# Side-chain changes at a nanobody interface with a lipoic acid-binding regulatory protein

The target was a lipoic acid-binding regulatory protein from Thermodesulfobacteriota, possibly a single domain of it. Its site comprised a helix, neighbouring strands and the adjoining loops. The binder was a 114-residue nanobody, which met this surface mainly through its three complementarity-determining regions (CDRs). Every structure and outcome described here was computed, and none was measured.

Target sequence: MTDSSADNSTGTPCRPEINYPCIWEYRVIGTDRQRLTEIIMSACEPAVPTIRDGNRSSQGRYCSVNATVEVSSEDMRLAIFARISNNPEIKLVI

Starting nanobody: QVQLVESGGGLVQAGGSLRLSCAASGSGVSIGTMGWYRQAPGKQRELVAAIKRNGNTLYADSVKGRFTLSRDNAKNTVYLQMNSLKPEDTAVYYCNVYIGLDYWGQGTQVTVSS

In silico complex, binder last:
Amino acid sequence: MTDSSADNSTGTPCRPEINYPCIWEYRVIGTDRQRLTEIIMSACEPAVPTIRDGNRSSQGRYCSVNATVEVSSEDMRLAIFARISNNPEIKLVI
Amino acid sequence: QVQLVESGGGLVQAGGSLRLSCAASGSGVSIGTMGWYRQAPGKQRELVAAIKRNGNTLYADSVKGRFTLSRDNAKNTVYLQMNSLKPEDTAVYYCNVYIGLDYWGQGTQVTVSS
């Protein structure tokens, strides 16, 4: 479904697309599924993510893991991303 | 409030080269995963290449050895060097920054004529 939004005529609205708290998803790529899970769990503490195997790990040496977690603020969402992405064991978060 | 400014693209003969660039600005872009996706007519958007701040880079199998993605962290800018272009590379190329949320550029057309 395409969202056909007409722009408002007055003022610039603040972030109407994201209302916290909400469930957020991270897709994490690396070489060891168990290590990805451990890193994600640690990055989300004290929140507890739901972790699922990603589809079709490309190139036989990489795997992906999807994690969903409730985030209470934009700061929390960015902090979790940074903790995962800055870990050198993580290939990429996409 | 993330902004992506794409440049490059155009028409090129098979075997030729193009260089795309994308400058990102806004909150969180410095730690983001940056890269390029492409979408050909009638096909789904697919990842071409992505790179994170420390230089870790992932390429689609179809472009390995021909495309090189690099990143200038000081400018939050990524460059996609596309060599040995084939007609199959014809698509709209979209810059992407991922920081827990995807941000997309407007897209730039790359057309490779045989």

Residues were numbered sequentially along each chain, without an antibody numbering scheme. Each variant was made from the running best and compared with it.

## CDR1 and CDR3 at the helix and Trp24

Upon p.Ile31Leu, the complex was predicted to form less readily. In CDR1, Ile31 had rested against Phe81 and Ala82 of the target helix, whereas the leucine variant could not be placed reliably. The two side chains are equal in size, so the position of the branch may have mattered. The starting design remained the running best.

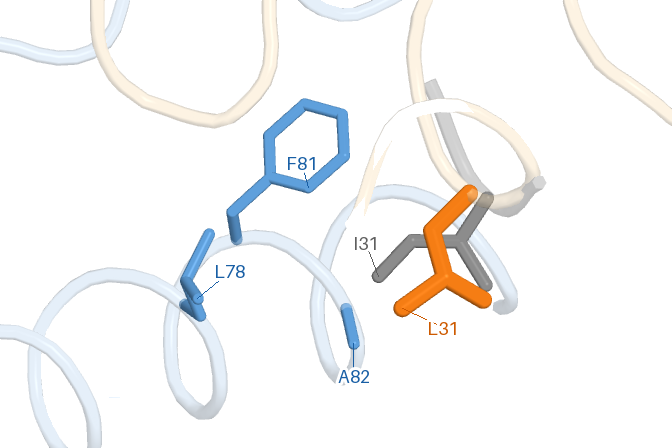
The p.Ile31Leu change beside target Leu78, Phe81 and Ala82, with the old side chain gray, the new one orange and target residues blue. Here and below, any dashes link polar atoms that lie close in one sampled model; the text goes by what most predictions agree on, which may be fewer bonds.

The reading for p.Gly100Phe was a probable large loss in affinity. The backbone of Gly100, in CDR3, had formed a hydrogen bond with target Trp24, and the variant had no dependable binding geometry. Glycine allows close approach and unusual backbone angles, either of which a phenyl group could have prevented.

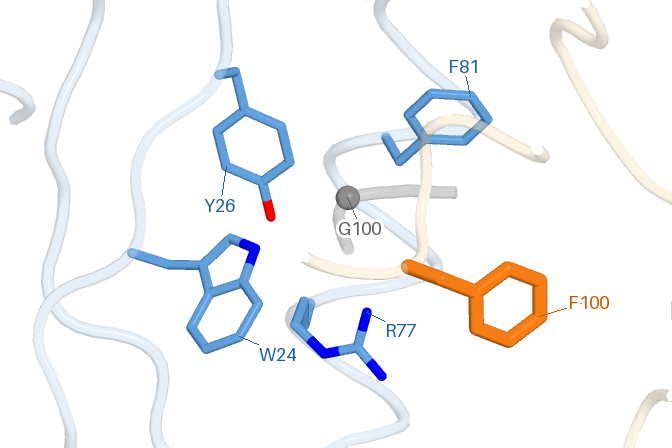
The p.Gly100Phe variant laid onto the earlier pose, with target Trp24, Tyr26, Arg77 and Phe81.

## The CDR loops along the target backbone

The predicted affinity of the variant carrying p.Lys52Arg and p.Leu101Tyr decreased sharply. In CDR2, Lys52 had donated hydrogen bonds to the backbone of target Ser85, Asn87 and Ile90, while Leu101 in CDR3 had lain against target Ile18 and Trp24. A flat guanidinium group might not suit carbonyls gathered around a compact amine, and tyrosine added bulk at a nonpolar patch. The variant's placement was uncertain, and neither change could be blamed alone.

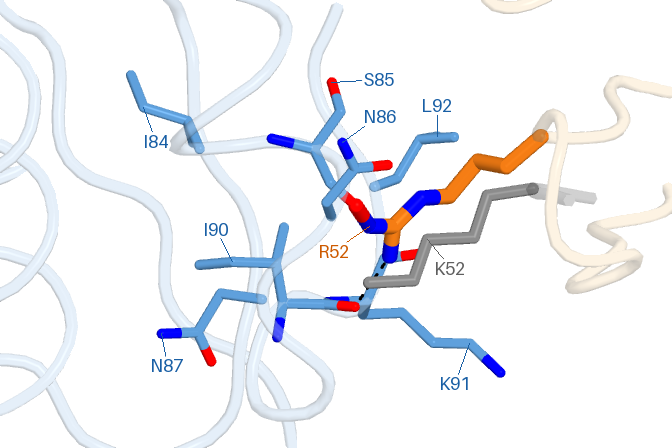
The p.Lys52Arg change among target residues including Ser85, Asn87, Ile90 and Lys91.

Against the running best, p.Gly32Met with p.Leu101Tyr was predicted to give a poorer binder. Gly32 in CDR1 had only grazed target Phe81, and no trustworthy arrangement emerged for the variant. Tyr101 had now featured in both this loss and the previous one, although never without a partner change.

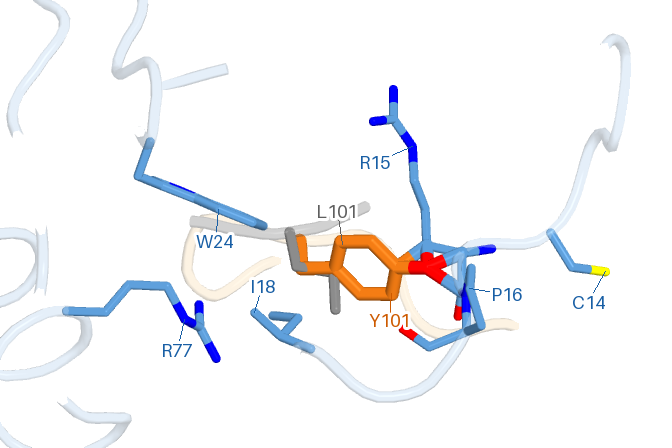
The p.Leu101Tyr change near target Arg15, Pro16, Ile18, Trp24 and Arg77.

For the modelled complex, p.Asn56Asp was an affinity-reducing change. Asn56 in CDR2 had hydrogen-bonded to the backbone of target Ile90 and Lys91. Aspartate has nearly the same shape but cannot donate a side-chain hydrogen bond, which may have outweighed any attraction to Lys91. The variant's position was too uncertain to confirm this.

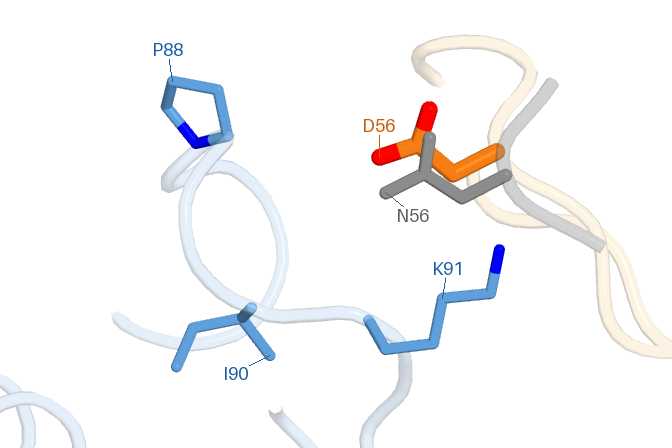
The p.Asn56Asp change beside target Pro88, Ile90 and Lys91.

Together, p.Ser27Arg and p.Gly100Leu were predicted to hurt binding. Ser27 in CDR1 had made no consistent target contact, whereas Gly100 held the backbone bond to target Trp24. The variant could not be positioned with confidence. The loss was consistent with a need for glycine at position 100, although Arg27 could also have contributed.

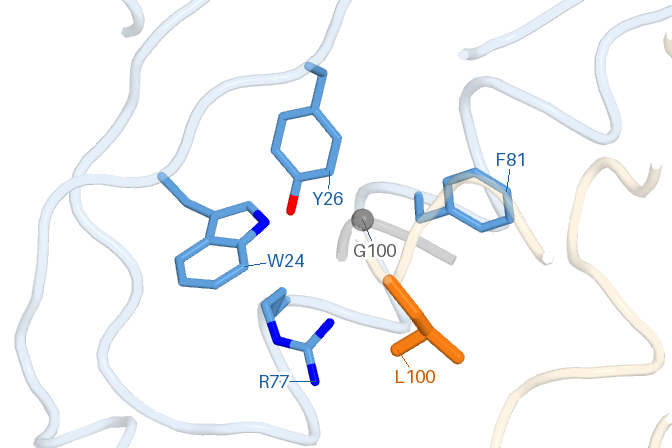
The p.Gly100Leu change laid onto the earlier pose, with target Trp24, Tyr26, Arg77 and Phe81.

## CDR3 and the turn of CDR2

Upon p.Tyr98Phe with p.Leu101Ile, the complex was predicted to form far more readily. Phe98 in CDR3 retained the tyrosine's contacts with target Phe81, Val93 and Ile94, but gave up its hydrogen bond to the backbone of target Glu25. Ile101 kept target Ile18 and Trp24 and also reached Pro16.

The nanobody shifted, bringing its Ile31 against target Leu78. Its Thr33 lost a hydrogen bond to the backbone of target Val93, and its Lys52 lost packing with target Lys91 and Leu92. A better nonpolar fit plausibly outweighed these losses, but the credit could not be divided between the changes. This variant became the running best.

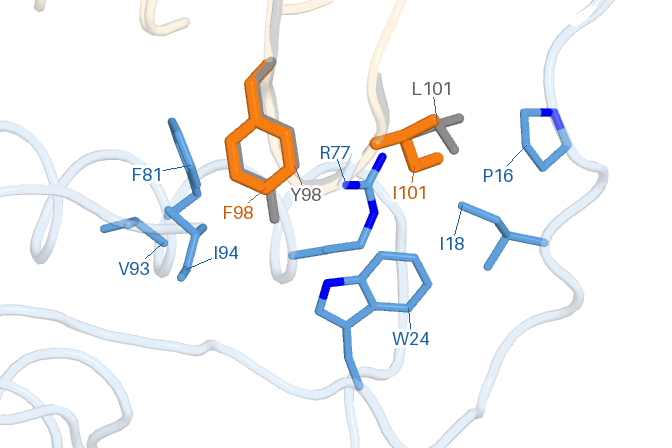
The p.Tyr98Phe and p.Leu101Ile changes, with the old binder laid onto the new pose, near target Pro16, Ile18, Trp24, Phe81, Val93 and Ile94.

For p.Arg53Tyr, the likely result was a loss in affinity. Both arginine and tyrosine at this CDR2 position merely brushed target Asn86, so the ring brought no new packing. Elsewhere, the binder's Tyr103 lost contact with target Arg15, although the link to so distant a change was unclear.

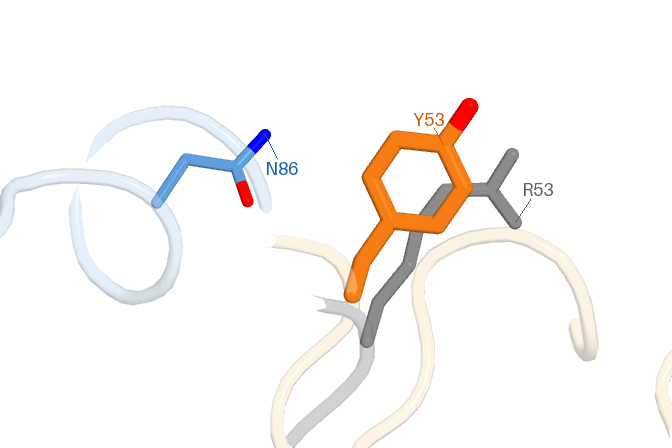
The p.Arg53Tyr change beside target Asn86.

With p.Gly32Leu and p.Ile101Met, predicted affinity decreased greatly. Gly32 had made only marginal contact with target Phe81, while Ile101 had fitted against target Pro16, Ile18 and Trp24. No reliable model of the complex resulted. Crowding at position 32 or the poorer fit of a flexible methionine could each have been responsible.

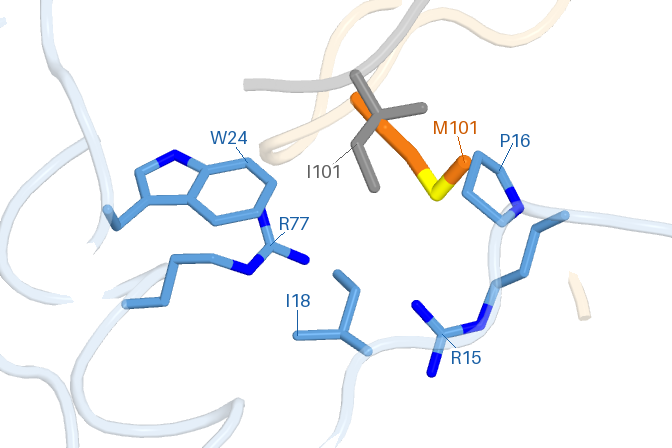
The p.Ile101Met change laid onto the earlier pose, with target Arg15, Pro16, Ile18, Trp24 and Arg77.

Relative to the running best, p.Asp102Asn was predicted to leave binding essentially unchanged. Asp102 in CDR3 had no persistent partner, and asparagine only skimmed Met1, Thr2 and Asp3 at the target's N terminus. The charge appeared to matter little, and aspartate was retained.

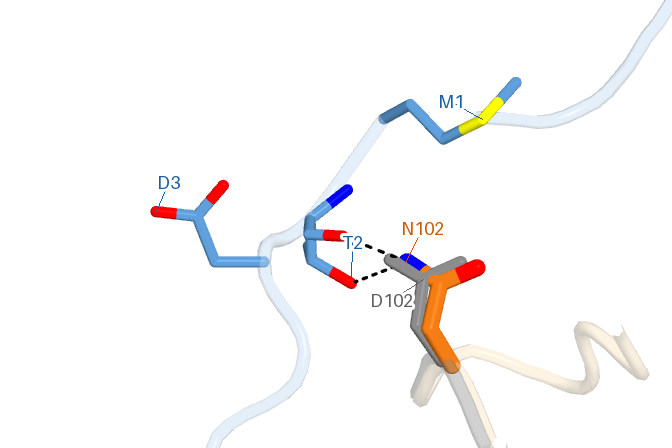
The p.Asp102Asn change near target Met1, Thr2 and Asp3.

In the computed complex, p.Arg53Ala was an affinity-enhancing change. Alanine, like arginine, had only glancing contact with target Asn86, so the contacts did not explain the gain. Taken with the tyrosine result, it suggested that a small side chain suited this turn better than a large one. Ala53 joined Phe98 and Ile101 in the running best.

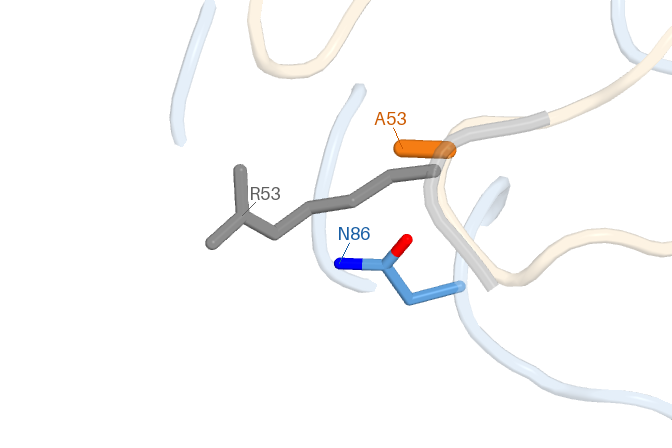
The p.Arg53Ala change beside target Asn86.

## The margins of the interface

The p.Leu58Phe change was expected to hurt binding. Leu58, on the flank of CDR2, had only lightly met target Leu92, whereas phenylalanine lay against target Tyr62, Lys91 and Leu92. The binder's Asp61 also gained a salt bridge with target Arg61, but its Lys64 came close to that same positive charge. Repulsion may have offset the added contacts, and Leu58 was kept.

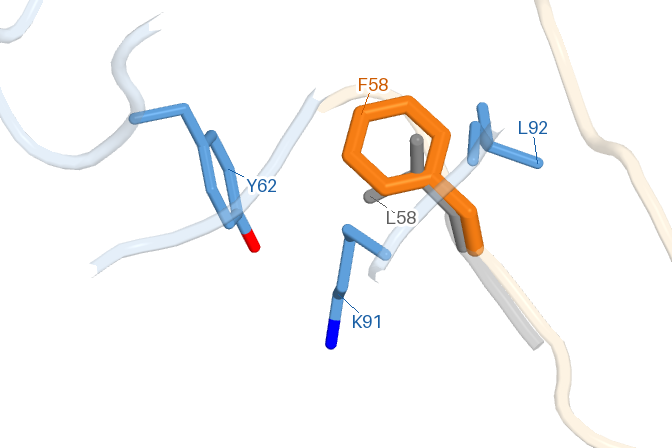
The p.Leu58Phe change beside target Tyr62, Lys91 and Leu92.

Upon p.Asp102Asn, now made in the Ala53 background, the complex was predicted to form about as readily. Neither side chain had a lasting target contact. The nanobody shifted and its Leu58 met target Lys91, without evident benefit, so the running best stood.

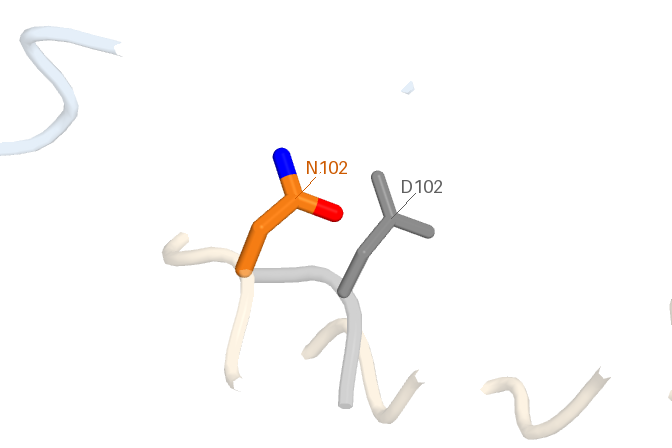
The p.Asp102Asn change, with no target residue close enough to be drawn.

## CDR1 against the helix and strand

The prediction for p.Ile31Met was a probable loss in affinity. Methionine touched target Leu78 and Ala82 just as isoleucine had, so the contacts alone offered no explanation. Since leucine had also fared worse, the more rigid, β-branched shape of isoleucine may have suited the helix surface or the conformation of CDR1.

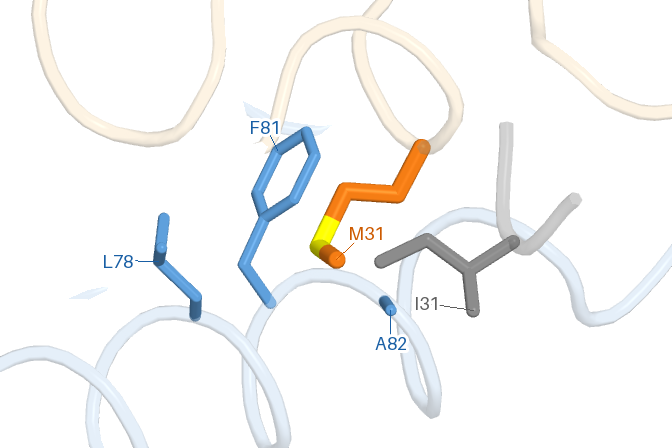
The p.Ile31Met change against target Leu78, Phe81 and Ala82.

The computed affinity of the p.Thr33Val variant decreased. Thr33 had sat at the fringe of target Phe81, Ser85 and Leu92, and valine made firmer contact with Leu92. The change replaced a hydroxyl with a methyl group, so the hydroxyl may have had a role that the target contacts did not reveal.

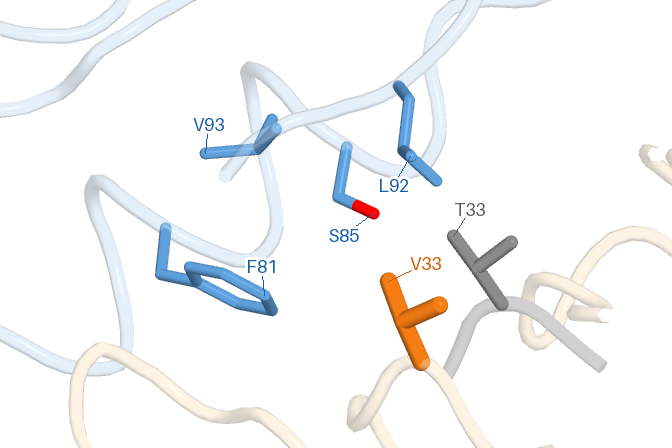
The p.Thr33Val change among target Phe81, Ser85, Leu92 and Val93.

## CDR2 beside Lys91 and Asn86

Against the running best, p.Leu58Arg was predicted to give a much poorer binder. The light contact with target Leu92 gave way to contact with target Lys91. The nanobody also shifted, so that its Gln1 met target Arg15 and the backbone of its Val2 hydrogen-bonded to that residue. Placing a positive charge beside a lysine was a plausible additional cost at a position that had already disfavoured a larger side chain.

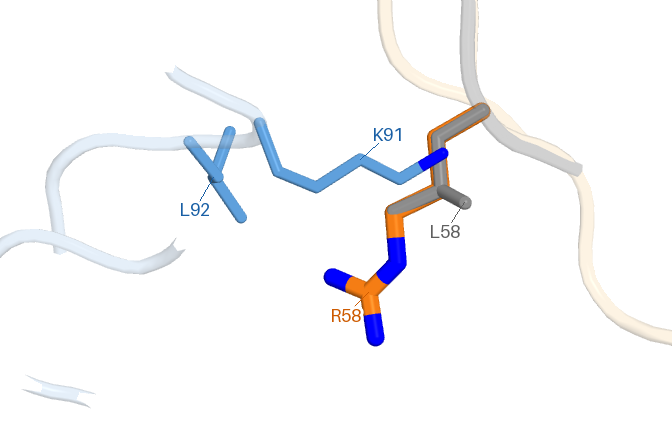
The p.Leu58Arg change, with the old binder laid onto the new pose, beside target Lys91 and Leu92.

For the modelled complex, p.Asn54Thr was a strongly affinity-reducing change. Asn54 in CDR2 had hydrogen-bonded to the backbone of target Asn86, whereas threonine simply rested against that residue. The shorter side chain probably could not reach the same partner, and a new contact between binder Leu58 and target Lys91 did not compensate.

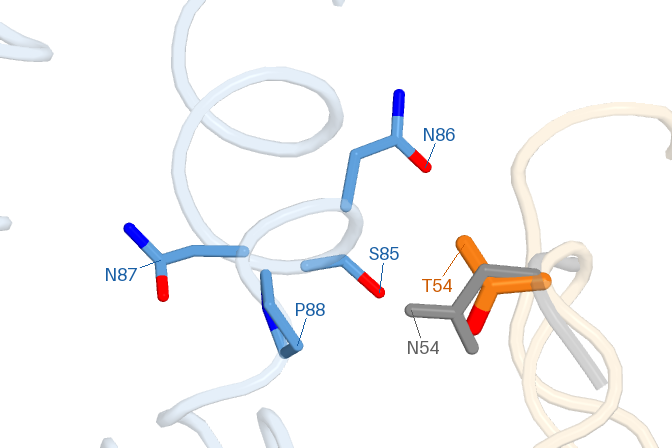
The p.Asn54Thr change beside target Ser85, Asn86, Asn87 and Pro88.

The combination of p.Asn54Val and p.Leu58Ala was predicted to hurt binding. Valine, like threonine, touched target Asn86 without the hydrogen bond, while Ala58 settled against target Leu92 as the nanobody shifted. The missing bond was again a likely cause. The loss was smaller than with threonine, but the effect of Ala58 was not isolated.

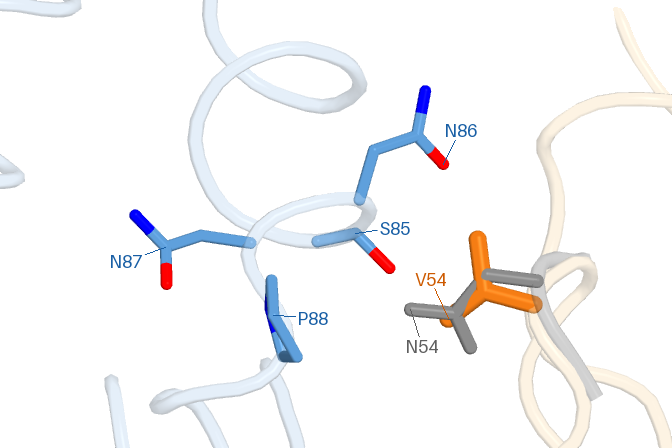
The p.Asn54Val change beside target Ser85, Asn86, Asn87 and Pro88.

## What the target wants from a binder

The best design overall carried p.Arg53Ala, p.Tyr98Phe and p.Leu101Ile. It was predicted to bind far better than the starting nanobody, with moderate confidence in the modelled interface.

Final nanobody: QVQLVESGGGLVQAGGSLRLSCAASGSGVSIGTMGWYRQAPGKQRELVAAIKANGNTLYADSVKGRFTLSRDNAKNTVYLQMNSLKPEDTAVYYCNVFIGIDYWGQGTQVTVSS

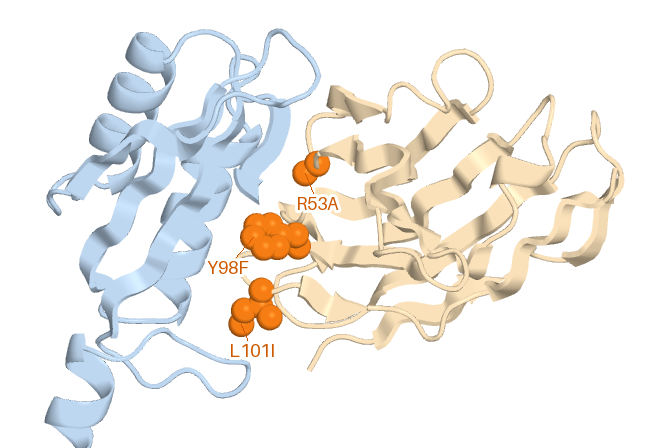
The final complex, with the target pale blue, the binder pale orange and the side chains that differ from the start as orange spheres.

The predictions favoured closely fitted nonpolar side chains over the target's helix and strands. The binder's Ile31 met Leu78 and Ala82, its Phe98 met Phe81, Val93 and Ile94, and its Ile101 met Ile18 and Trp24, with Phe98 and Ile101 supported only as a pair. Binder Ile99, which was never varied, lay against target Leu78 and hydrogen-bonded through its backbone to target Arg77.

Along the end of the helix and the following loop, the predictions favoured hydrogen-bond donors directed at the target backbone. Binder Lys52 served Ser85, Asn87 and Ile90, and binder Asn54 served Asn86. Elsewhere in the binder, they favoured a small residue at position 53 and retention of Thr33, Asn56, Leu58 and Gly100, while position 102 accepted either aspartate or asparagine.

They disfavoured bulk at position 100, aromatic rings at 53 and 58, a positive charge at 58, and loss of the amide at 54 or 56. Variants that replaced Gly32 or Lys52 also fared worse, although always alongside another change. Added contact at the margins did not by itself improve predicted binding.